# Reading a nanobody interface one candidate at a time

The target is a DUF4936 family protein from a bacterium, and the binder is a nanobody.

Target sequence: MNIYHVWCNLKESRRDLEFAENVRALMEFLVKSGDMSAWRLTRRKLGFGPNELGEFHITMEFPSLVELEKTFGDMARRSGELEELHRKVFVMVTDFRSGLSRDFPDKERSG

Starting nanobody: QVQLVESGGGLVQPGRSLRLSCAASGYSVRFHLMAWYRQAPGKQRELVASITPFGFTDYADSVKGRFTISRDNGKNTVYLQMNSLKPEDTAVYYCNVDSGGYWGQGTQVTVSS

Backbone model:
């Protein structure tokens, strides 16, 4: 599984529940399209974590880089309903950081 | 090794255009927030433009309508198209990944008659 990570803060902390609903709407749209397998939104607990990362963490799971590239391409085309769903999330955040990871050990290294 | 190499700077007259390029190696720009910052002598480095992996852009008020950030994932390159240049745009321009993760060496832009 390939996992795309986003860490961010909110421009306005009081809008946290609105942010969560906007994230859910975007992610459920992407899951419904069939390219993204799963997602998760979490918030920093007990203040534990590296200070350079934001308090909100989003994970997006893709079976392969093909699905990941398609999803990112669809979002980049800024068309229709997806553009509005993405905009509603993006305008709320600051301090964006990202990462890409995969399941380990690698499947082909398992006997 | 991750490297960002800026190019396209130079000396130009007010009102002219330049296009800056940031070529990346050692990773894909596709998955990261990419940004252009600038720093004039004696001033703090300031954000000029940013683009998310998903294509959403943001601009400093001072450059809105004149500058355009874009990316070409096939060339692993990010661009800053700078139109209607003004003397106050004079600075070293830096390419940046993920809000301060990695920086290029910078390219000088000088707008002067």
């Amino acid at each position: 599984m390939n996992i795309y990570h986003v860490w961010c803060n909110l421009k306005e902390s009081r809008r946290d529940l609105e942010f969560a609903e906007n994230v859910r709407a975007l992610m459920e749209f992407l899951v419904k399209s069939g390219d993204m397998s799963a997602w998760r939104l979490t918030r920093r607990k007990l203040g534990f974590g590296p200070n350079e990362l934001g308090e909100f963490h989003i994970t997006m799971e893709f079976p392969s880089l093909v699905e990941l590239e398609k999803t990112f391409g669809d979002m980049a085309r800024r068309s229709g309903e997806l553009e509005e769903l993405h905009r509603k999330v993006f305008v709320m955040v600051t301090d964006f950081r990202s990462g890409l990871s995969r399941d380990f050990p690698d499947k082909e290294r398992s006997g | 090794q991750v490297q960002l190499v800026e190019s396209g700077g130079g000396l130009v007259q007010p009102g002219r255009s330049l296009r800056l390029s940031c070529a990346a190696s050692g990773y894909s720009v596709r998955f990261h927030l990419m940004a252009w910052y600038r720093q004039a002598p004696g001033k703090q480095r300031e954000l000029v433009a940013s683009i998310t992996p998903f294509g959403f852009t943001d601009y400093a008020d001072s450059v809105k309508g004149r500058f355009t950030i874009s990316r070409d994932n096939g060339k692993n390159t990010v661009y800053l198209q700078m139109n209607s240049l003004k003397p106050e745009d004079t600075a070293v321009y830096y390419c940046n990944v993920d809000s301060g993760g990695y920086w290029g060496q910078g390219t000088q832009v000088t707008v002067s008659s």

Every structure and every ranking below was computed by scoring modelled complexes; nothing was measured, and whether any of these designs really binds is unknown. Residues are numbered sequentially along each chain shown, not by an antibody scheme. The incumbent is the best design so far, and each candidate is compared with it.

## 1. L33D and T52L

The starting design is the incumbent. A candidate carries two substitutions: L33D swaps a greasy side chain for an acidic one in CDR1, and T52L swaps a small polar one for a greasy one in CDR2. What happens to predicted affinity?

Result: The pair is expected to reduce affinity, so the incumbent stays. In the incumbent, binder L33 packs against target F96 and binder T52 against target F90. For the candidate, the model settles on no reliable placement, so there are no new contacts to read. The loss cannot be assigned to either substitution, and the contacts do not explain it.

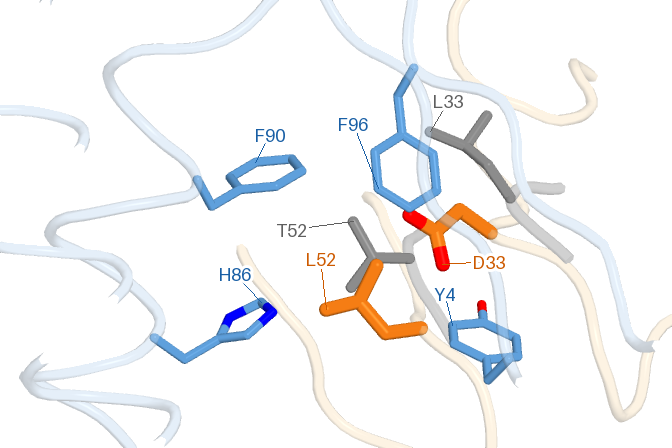
Close-up of L33D and T52L, with the old side chains gray, the new ones orange and target residues Y4, H86, F90 and F96 blue. Here and below, any dashes link polar atoms that lie close in one sampled model; the description keeps to bonds found in a majority of the models.

## 2. L33D and S99W

L33D appears again, this time beside S99W, which puts a large aromatic side chain in CDR3 where a small polar one sat. Does the new partner matter?

Result: This candidate is expected to enhance affinity and becomes the incumbent, carrying both substitutions forward. The side chain of D33 now hydrogen-bonds to target S98, at both its backbone and its side chain. S99 had made a hydrogen bond to the backbone of target F96; W99 instead packs on target F96 and R97. The whole pose also shifts, bringing binder S50 and T52 onto F96. A likely reason is that polar D33 suits polar S98 while the broad tryptophan covers more surface, but the two changes arrive together and cannot be ranked.

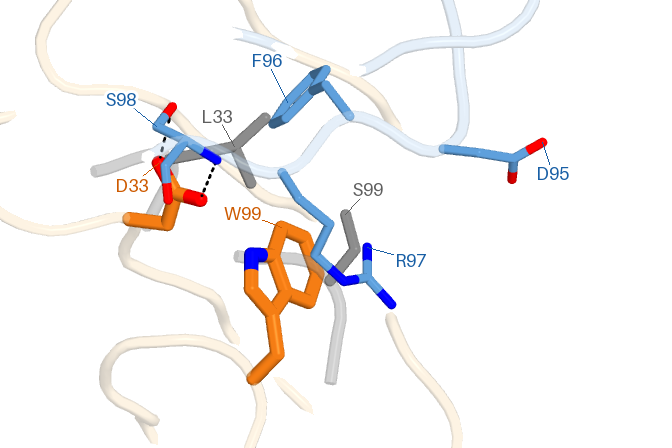
Close-up of L33D and S99W with target residues D95, F96, R97 and S98.

## 3. F54I and F56W

Both substitutions fall in CDR2. F54I trades an aromatic side chain for a smaller, branched aliphatic one, and F56W trades one aromatic for a larger one. Is the exchange worthwhile?

Result: Yes, by prediction: the pair is expected to enhance affinity, and both changes are kept. F54 had touched many target residues, among them Y4, F72, M75 and H86; I54 keeps its packing on Y4, F72 and M75 and a backbone hydrogen bond to H86. W56 holds the old contacts of F56 with V6, H86, V89, F90, V93 and F96, and adds C8, I58 and a hydrogen bond to H86. The larger aromatic surface of tryptophan probably suits this greasy patch, though the candidate does not separate its effect from that of I54.

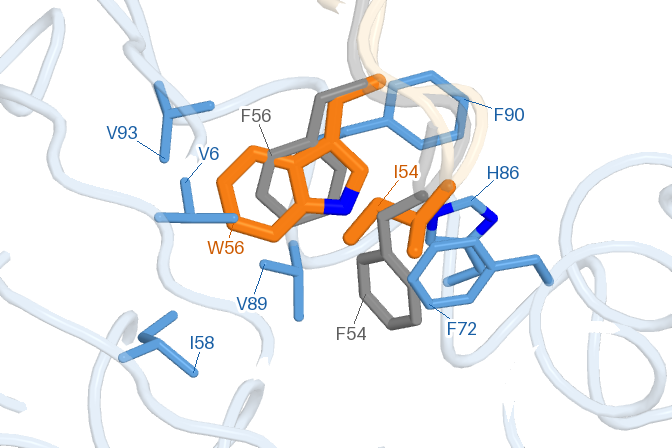
Close-up of F54I and F56W with target residues V6, I58, F72, H86, V89, F90 and V93.

## 4. F31N

A single substitution in CDR1 replaces the aromatic F31 with asparagine, which is smaller and polar. Can a polar side chain do the job here?

Result: It is expected to reduce affinity strongly, and F31 stays. In the incumbent, F31 packs on target L68 and E69. N31 gives up that packing for a hydrogen bond to E69. Elsewhere, binder D58 comes close to target D95, a pairing of like charges, and W56 loses its contact with I58. Because F31N acts alone, the drop belongs to it; the simplest reading is that one polar contact does not repay the lost greasy surface over L68.

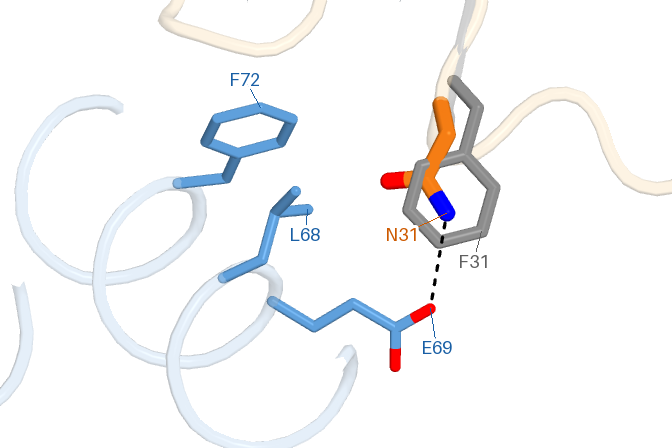
Close-up of F31N with target residues L68, E69 and F72.

## 5. R30H and I54R

R30H, in CDR1, exchanges arginine for the smaller histidine. I54R, in CDR2, exchanges a greasy side chain for a long, positively charged one. How well does the interface take them?

Result: Badly, according to the model: affinity is expected to fall by a large margin, and the incumbent is retained. There, R30 forms a salt bridge with target E69, and I54 packs among Y4, F72 and M75. The candidate gives no dependable pose, so what replaces these contacts is unknown. Placing a charge where I54 meets greasy residues is a plausible cause, but R30H could contribute as well.

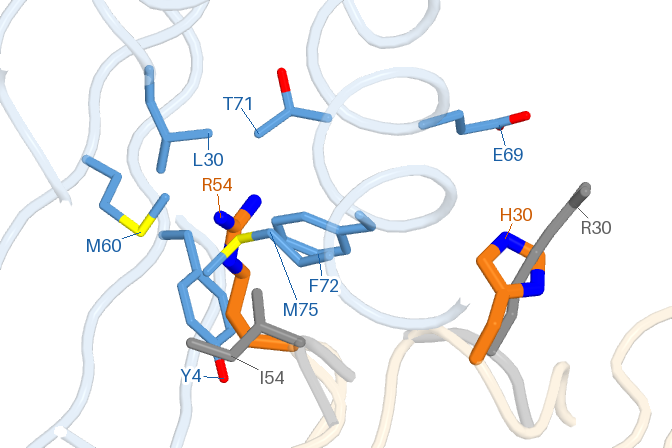
Close-up of R30H and I54R, the variant laid onto the earlier design's pose, with target residues Y4, L30, M60, E69, T71, F72 and M75.

## 6. G55M and W99E

G55M gives a bare CDR2 glycine a long, greasy side chain. W99E turns the CDR3 tryptophan into a negatively charged glutamate. What does the pair do?

Result: Together they are expected to reduce affinity sharply, and neither is carried forward. G55 had offered a backbone hydrogen bond to target R78; M55 packs on target A76 instead. W99 had packed on F96 and R97, whereas E99 finds no lasting partner, even with the positively charged R97 nearby. Contacts also disappear at S50, W56 and D58. The loss of a large aromatic surface at position 99 may well matter, but G55M shares the blame in this test.

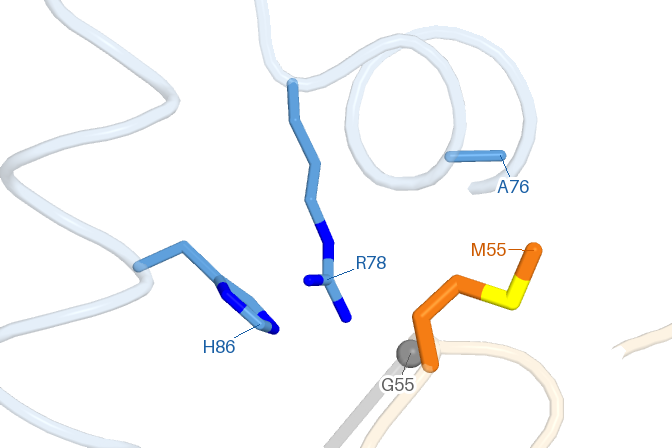
Close-up of G55M with target residues A76, R78 and H86.

## 7. R30K and W56Y

These are two conservative-looking substitutions. R30K keeps the positive charge in CDR1, and W56Y keeps an aromatic ring in CDR2 but a smaller one. Is similar good enough?

Result: Not quite, since the candidate is expected to reduce affinity and the incumbent holds. K30 preserves the salt bridge with target E69 and also packs on it. Y56 still reaches H86, F90, V93 and F96, but the contacts of W56 with V6, C8, I58 and V89 are gone, as is its hydrogen bond to H86. Binder D58 again sits near the like-charged target D95. The smaller ring's reduced coverage is the likelier explanation, although the pairing leaves some doubt.

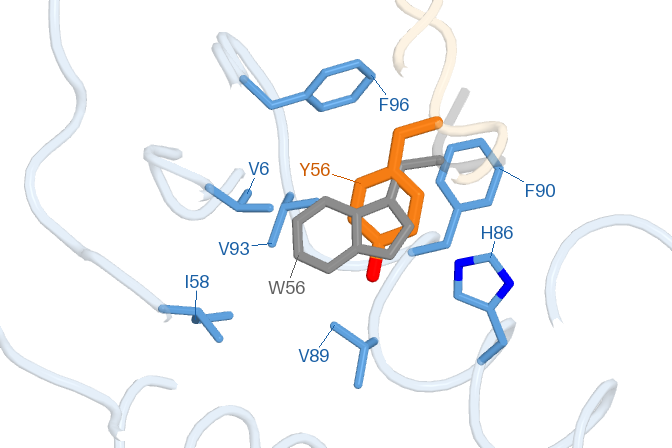
Close-up of W56Y with target residues V6, I58, H86, V89, F90, V93 and F96.

## 8. F31M and I54N

F31M replaces an aromatic CDR1 side chain with a flexible greasy one, and I54N replaces a greasy CDR2 side chain with a polar one. Which way does predicted affinity move?

Result: Far downward; this pair is expected to reduce affinity greatly, and it is dropped. In the incumbent, F31 rests on target L68 and E69, while I54 packs on Y4, F72 and M75. No trustworthy pose emerges for the candidate, so its contacts cannot be compared. Polar N54 facing that greasy group is a reasonable suspect, yet F31M has not been tested apart from it.

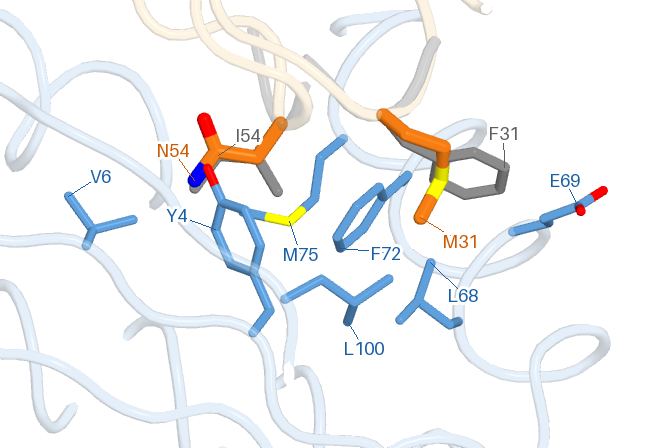
Close-up of F31M and I54N, the variant laid onto the earlier design's pose, with target residues Y4, V6, L68, E69, F72, M75 and L100.

## 9. R30Y and T52L

R30Y swaps a positive charge in CDR1 for an aromatic ring with a hydroxyl. T52L, seen earlier beside L33D, returns in CDR2. Is giving up the charge a fair trade?

Result: The candidate is expected to enhance affinity and takes over as the incumbent, with Y30 and L52 both carried forward. R30's salt bridge with target E69 is gone. Y30 instead packs on E69 and F72, and its side chain hydrogen-bonds to the backbone of E69 and G73. L52 keeps the contact with F96 and adds S98. A few neighbouring contacts, from S50, W56 and D58, are lost. Greater greasy and aromatic surface probably outweighs the lost charge pair, with the credit shared between the two.

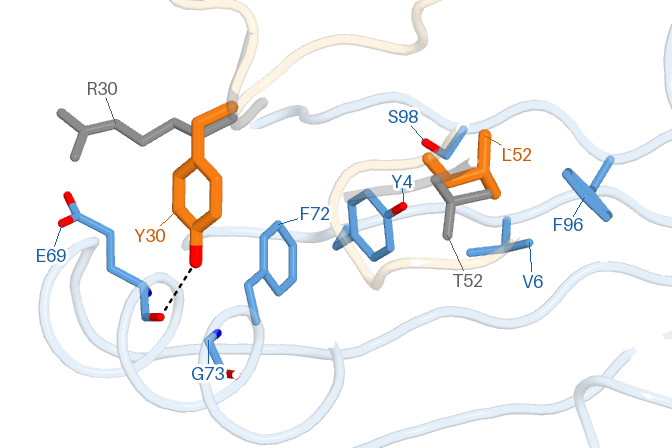
Close-up of R30Y and T52L with target residues Y4, V6, E69, F72, G73, F96 and S98.

## 10. L52Y and P53F

Two neighbouring CDR2 side chains grow into aromatics: L52Y and P53F. Does more ring surface help?

Result: No; the pair is expected to reduce affinity by a wide margin, and L52 and P53 remain. Before the change, L52 packs on target F96 and S98, and P53 on Y4 and F72. Afterwards the model offers no pose worth trusting. Two bulkier side chains side by side may simply not fit, but this is an inference, and the candidate cannot say which one is the greater problem.

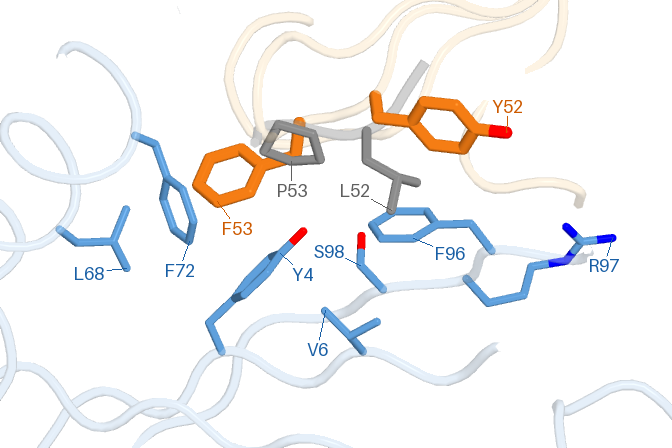
Close-up of L52Y and P53F with target residues Y4, V6, L68, F72, F96, R97 and S98.

## 11. Y30Q and D58G

Y30Q removes an aromatic ring from CDR1 but leaves a polar side chain. D58G strips a charged side chain from the end of CDR2. Can the interface spare them?

Result: Apparently not, as affinity is expected to be much reduced and both original residues stay. Y30 had packed on target E69 and F72 and hydrogen-bonded to the backbone of E69 and G73; D58 had hydrogen-bonded to T94 and packed on F96. The candidate's pose is too uncertain to show what survives. Glycine has no side chain with which to replace D58's contacts, and glutamine has no ring, so either change could be costly.

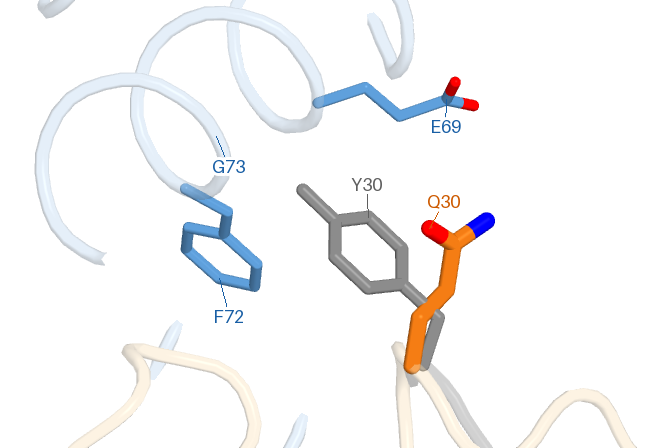
Close-up of Y30Q, the variant laid onto the earlier design's pose, with target residues E69, F72 and G73.

## 12. F31L and I54V

Both substitutions stay greasy while trimming size: F31L in CDR1 and I54V in CDR2. Does the trimming show?

Result: Hardly; affinity is expected to stay about the same, and the incumbent is kept. L31 makes only slight contact with target L68, where F31 had packed on L68 and E69. V54 retains its packing on Y4, F72 and M75 and gains a backbone hydrogen bond to Y4. Binder Y30 loses its contact with F72 and its hydrogen bond to G73. Keeping both side chains greasy may be what makes the pair tolerable.

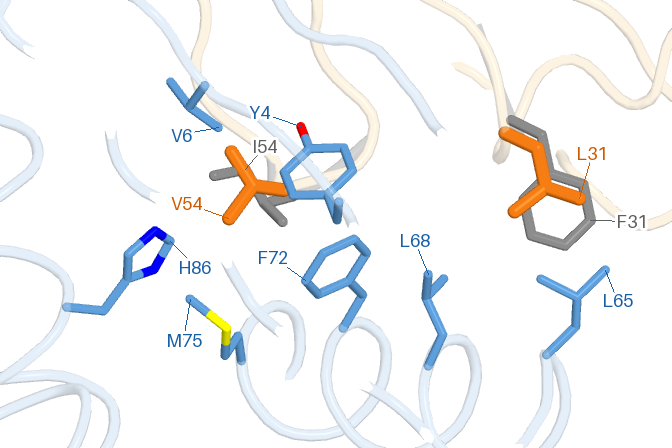
Close-up of F31L and I54V with target residues Y4, V6, L65, L68, F72, M75 and H86.

## 13. G100R

One CDR3 substitution, G100R, replaces glycine with a long, positively charged side chain. What could it change?

Result: It is expected to enhance affinity, so R100 joins the incumbent. Yet neither G100 nor R100 makes a steady contact with the target. The benefit in the prediction is plain, but the contacts do not explain it.

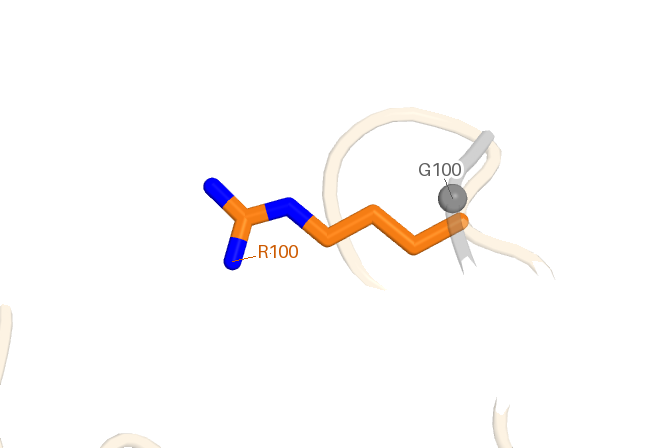
Close-up of G100R, with no target residue close enough to be drawn.

## 14. L52T and P53G

L52T returns position 52 to threonine, and P53G removes the neighbouring proline's side chain. How much do these CDR2 side chains contribute?

Result: Enough to notice: the candidate is expected to reduce affinity, and both substitutions are rejected. L52 had packed on target F96, R97 and S98, but T52 reaches only F96. G53 retains just a faint touch on Y4 and F72, where P53 had packed. S50, I54 and D58 each gain a contact, without rescuing the ranking. Less side-chain surface is the natural explanation, shared between two positions.

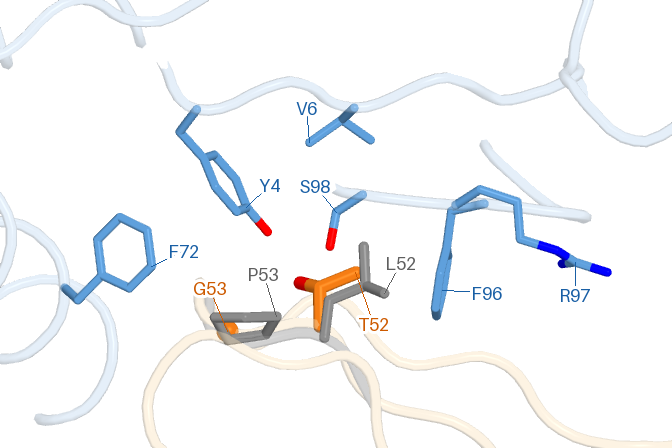
Close-up of L52T and P53G with target residues Y4, V6, F72, F96, R97 and S98.

## 15. S50Y

S50Y places an aromatic side chain with a hydroxyl at the start of CDR2, where a small serine sat. Does filling this position pay?

Result: Affinity is expected to be essentially unchanged, and S50 stays. Serine had only grazed target F96; Y50 packs on it and adds a side-chain hydrogen bond to its backbone. At the same time, W56 loses its contact with C8 and D58 its hydrogen bond to T94. The local gain may be cancelled by these losses nearby.

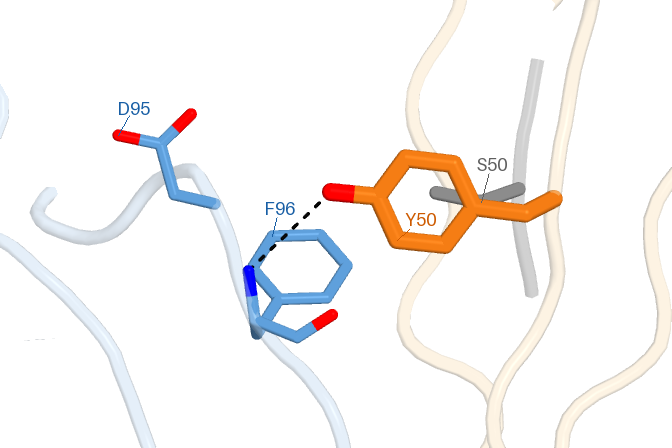
Close-up of S50Y with target residues D95 and F96.

## 16. L52Y

Here L52Y stands alone, without P53F. Is tyrosine acceptable at this CDR2 position by itself?

Result: It is expected to reduce affinity severely, so L52 remains. Y52 still packs on target F96 but loses R97 and S98. The disturbance spreads: W56 gives up V6, C8 and its hydrogen bond to H86, while I54 picks up F90 and F96. The bulkier ring probably displaces its neighbours, and this time no second substitution shares the responsibility.

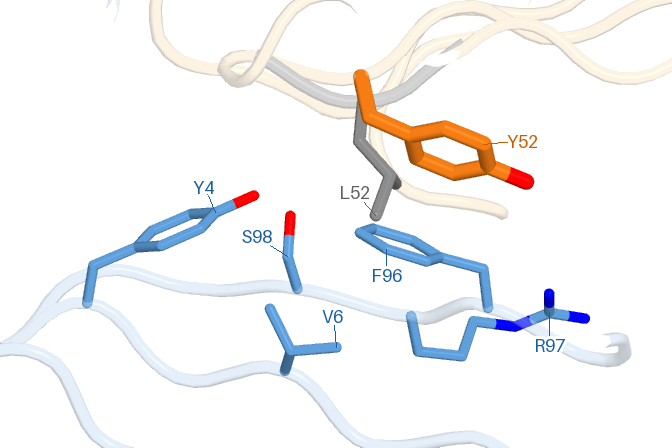
Close-up of L52Y with target residues Y4, V6, F96, R97 and S98.

## 17. D33S and D58H

Two acidic side chains are replaced: D33S in CDR1 by a small polar one, and D58H in CDR2 by a ring-bearing one. Was the acid needed?

Result: The prediction suggests so, because affinity is expected to drop heavily; both aspartates stay. S33 keeps a hydrogen bond to the side chain of target S98 but loses the one to its backbone. H58 still packs on F96 but no longer hydrogen-bonds to T94. L52 also loses R97, and W56 loses C8. Fewer polar contacts are a sensible reason, though the two sites are not separated.

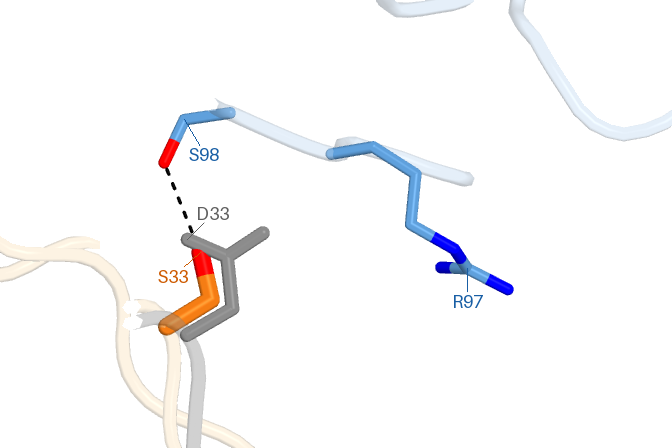
Close-up of D33S with target residues R97 and S98.

## 18. G101P

G101P puts a rigid proline in place of a flexible glycine in CDR3. Does the loop care?

Result: Little change is expected in affinity, and G101 is kept. The residue has no steady contact with the target before or after the substitution, which fits the flat outcome.

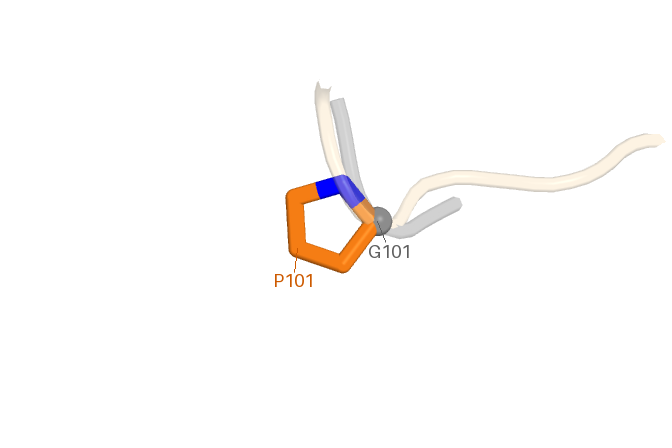
Close-up of G101P, with no target residue close enough to be drawn.

## 19. Y30R and L52T

Y30R and L52T restore the starting residues at positions 30 and 52, now in the background of the later changes. Does the older pair still compete?

Result: It does not; going back is expected to reduce affinity, and Y30 and L52 stay. R30 regains the salt bridge with target E69 but gives up Y30's packing on F72. T52 keeps F96 and loses R97 and S98. S50 and D58 gain contacts, while binder K64 comes near the like-charged target K11. Once more, the greasier pair seems to outweigh the charge pair.

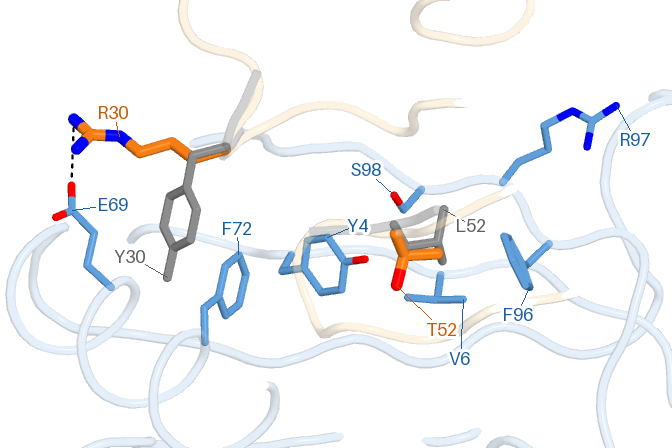
Close-up of Y30R and L52T with target residues Y4, V6, E69, F72, F96, R97 and S98.

## The final design

The best design overall is the incumbent that gained G100R. It carries R30Y, L33D, T52L, F54I, F56W, S99W and G100R, and its predicted affinity is far better than that of the start.

Final nanobody: QVQLVESGGGLVQPGRSLRLSCAASGYSVYFHDMAWYRQAPGKQRELVASILPIGWTDYADSVKGRFTISRDNGKNTVYLQMNSLKPEDTAVYYCNVDWRGYWGQGTQVTVSS

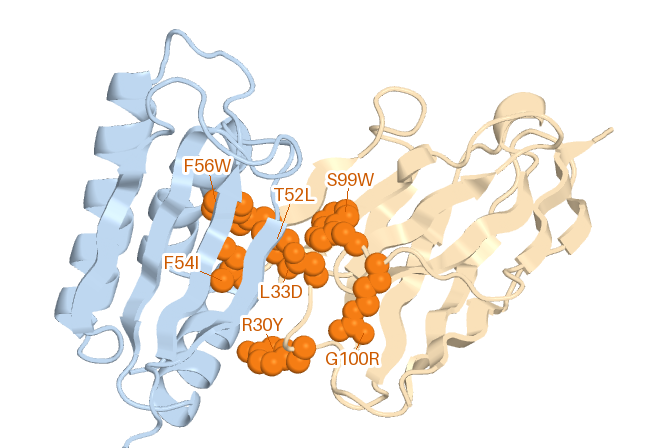
The whole final complex, with the target pale blue, the binder pale orange and the side chains that differ from the start shown as orange spheres.

## What this target wants from a binder

The predictions favor a largely greasy CDR1 and CDR2 surface with a few well-placed polar contacts. At the centre, position 56 favors tryptophan, which spans target V6, C8, H86, V89, F90, V93 and F96; tyrosine covers less. Position 54 favors a compact aliphatic side chain against Y4, F72 and M75. Valine seems tolerable there, while arginine and asparagine appeared only in strongly weakened pairs.

Position 31 favors a greasy side chain over L68, and asparagine alone is clearly unfavorable. Position 52 favors leucine on F96, R97 and S98: tyrosine alone is strongly unfavorable, and threonine lost in both pairs that restored it. Leucine's own benefit still depends on context, since it also featured in the losing first candidate. At position 30, tyrosine looks better than arginine, though it was always tested with a partner. Proline at 53 is best left alone, on paired evidence only.

For polar contacts, the predictions favor aspartate at 33, facing S98, and at 58, facing T94, with the caveat that their replacements were never tested singly. In CDR3, tryptophan at 99 suits F96 and R97 better than glutamate appears to. Arginine at 100 helps for reasons the contacts do not reveal.

What to avoid, then, is polarity or charge set against the greasy patch, and extra bulk at position 52. A new contact is not a gain in itself: S50Y adds some and changes little, because what neighbouring residues lose counts too.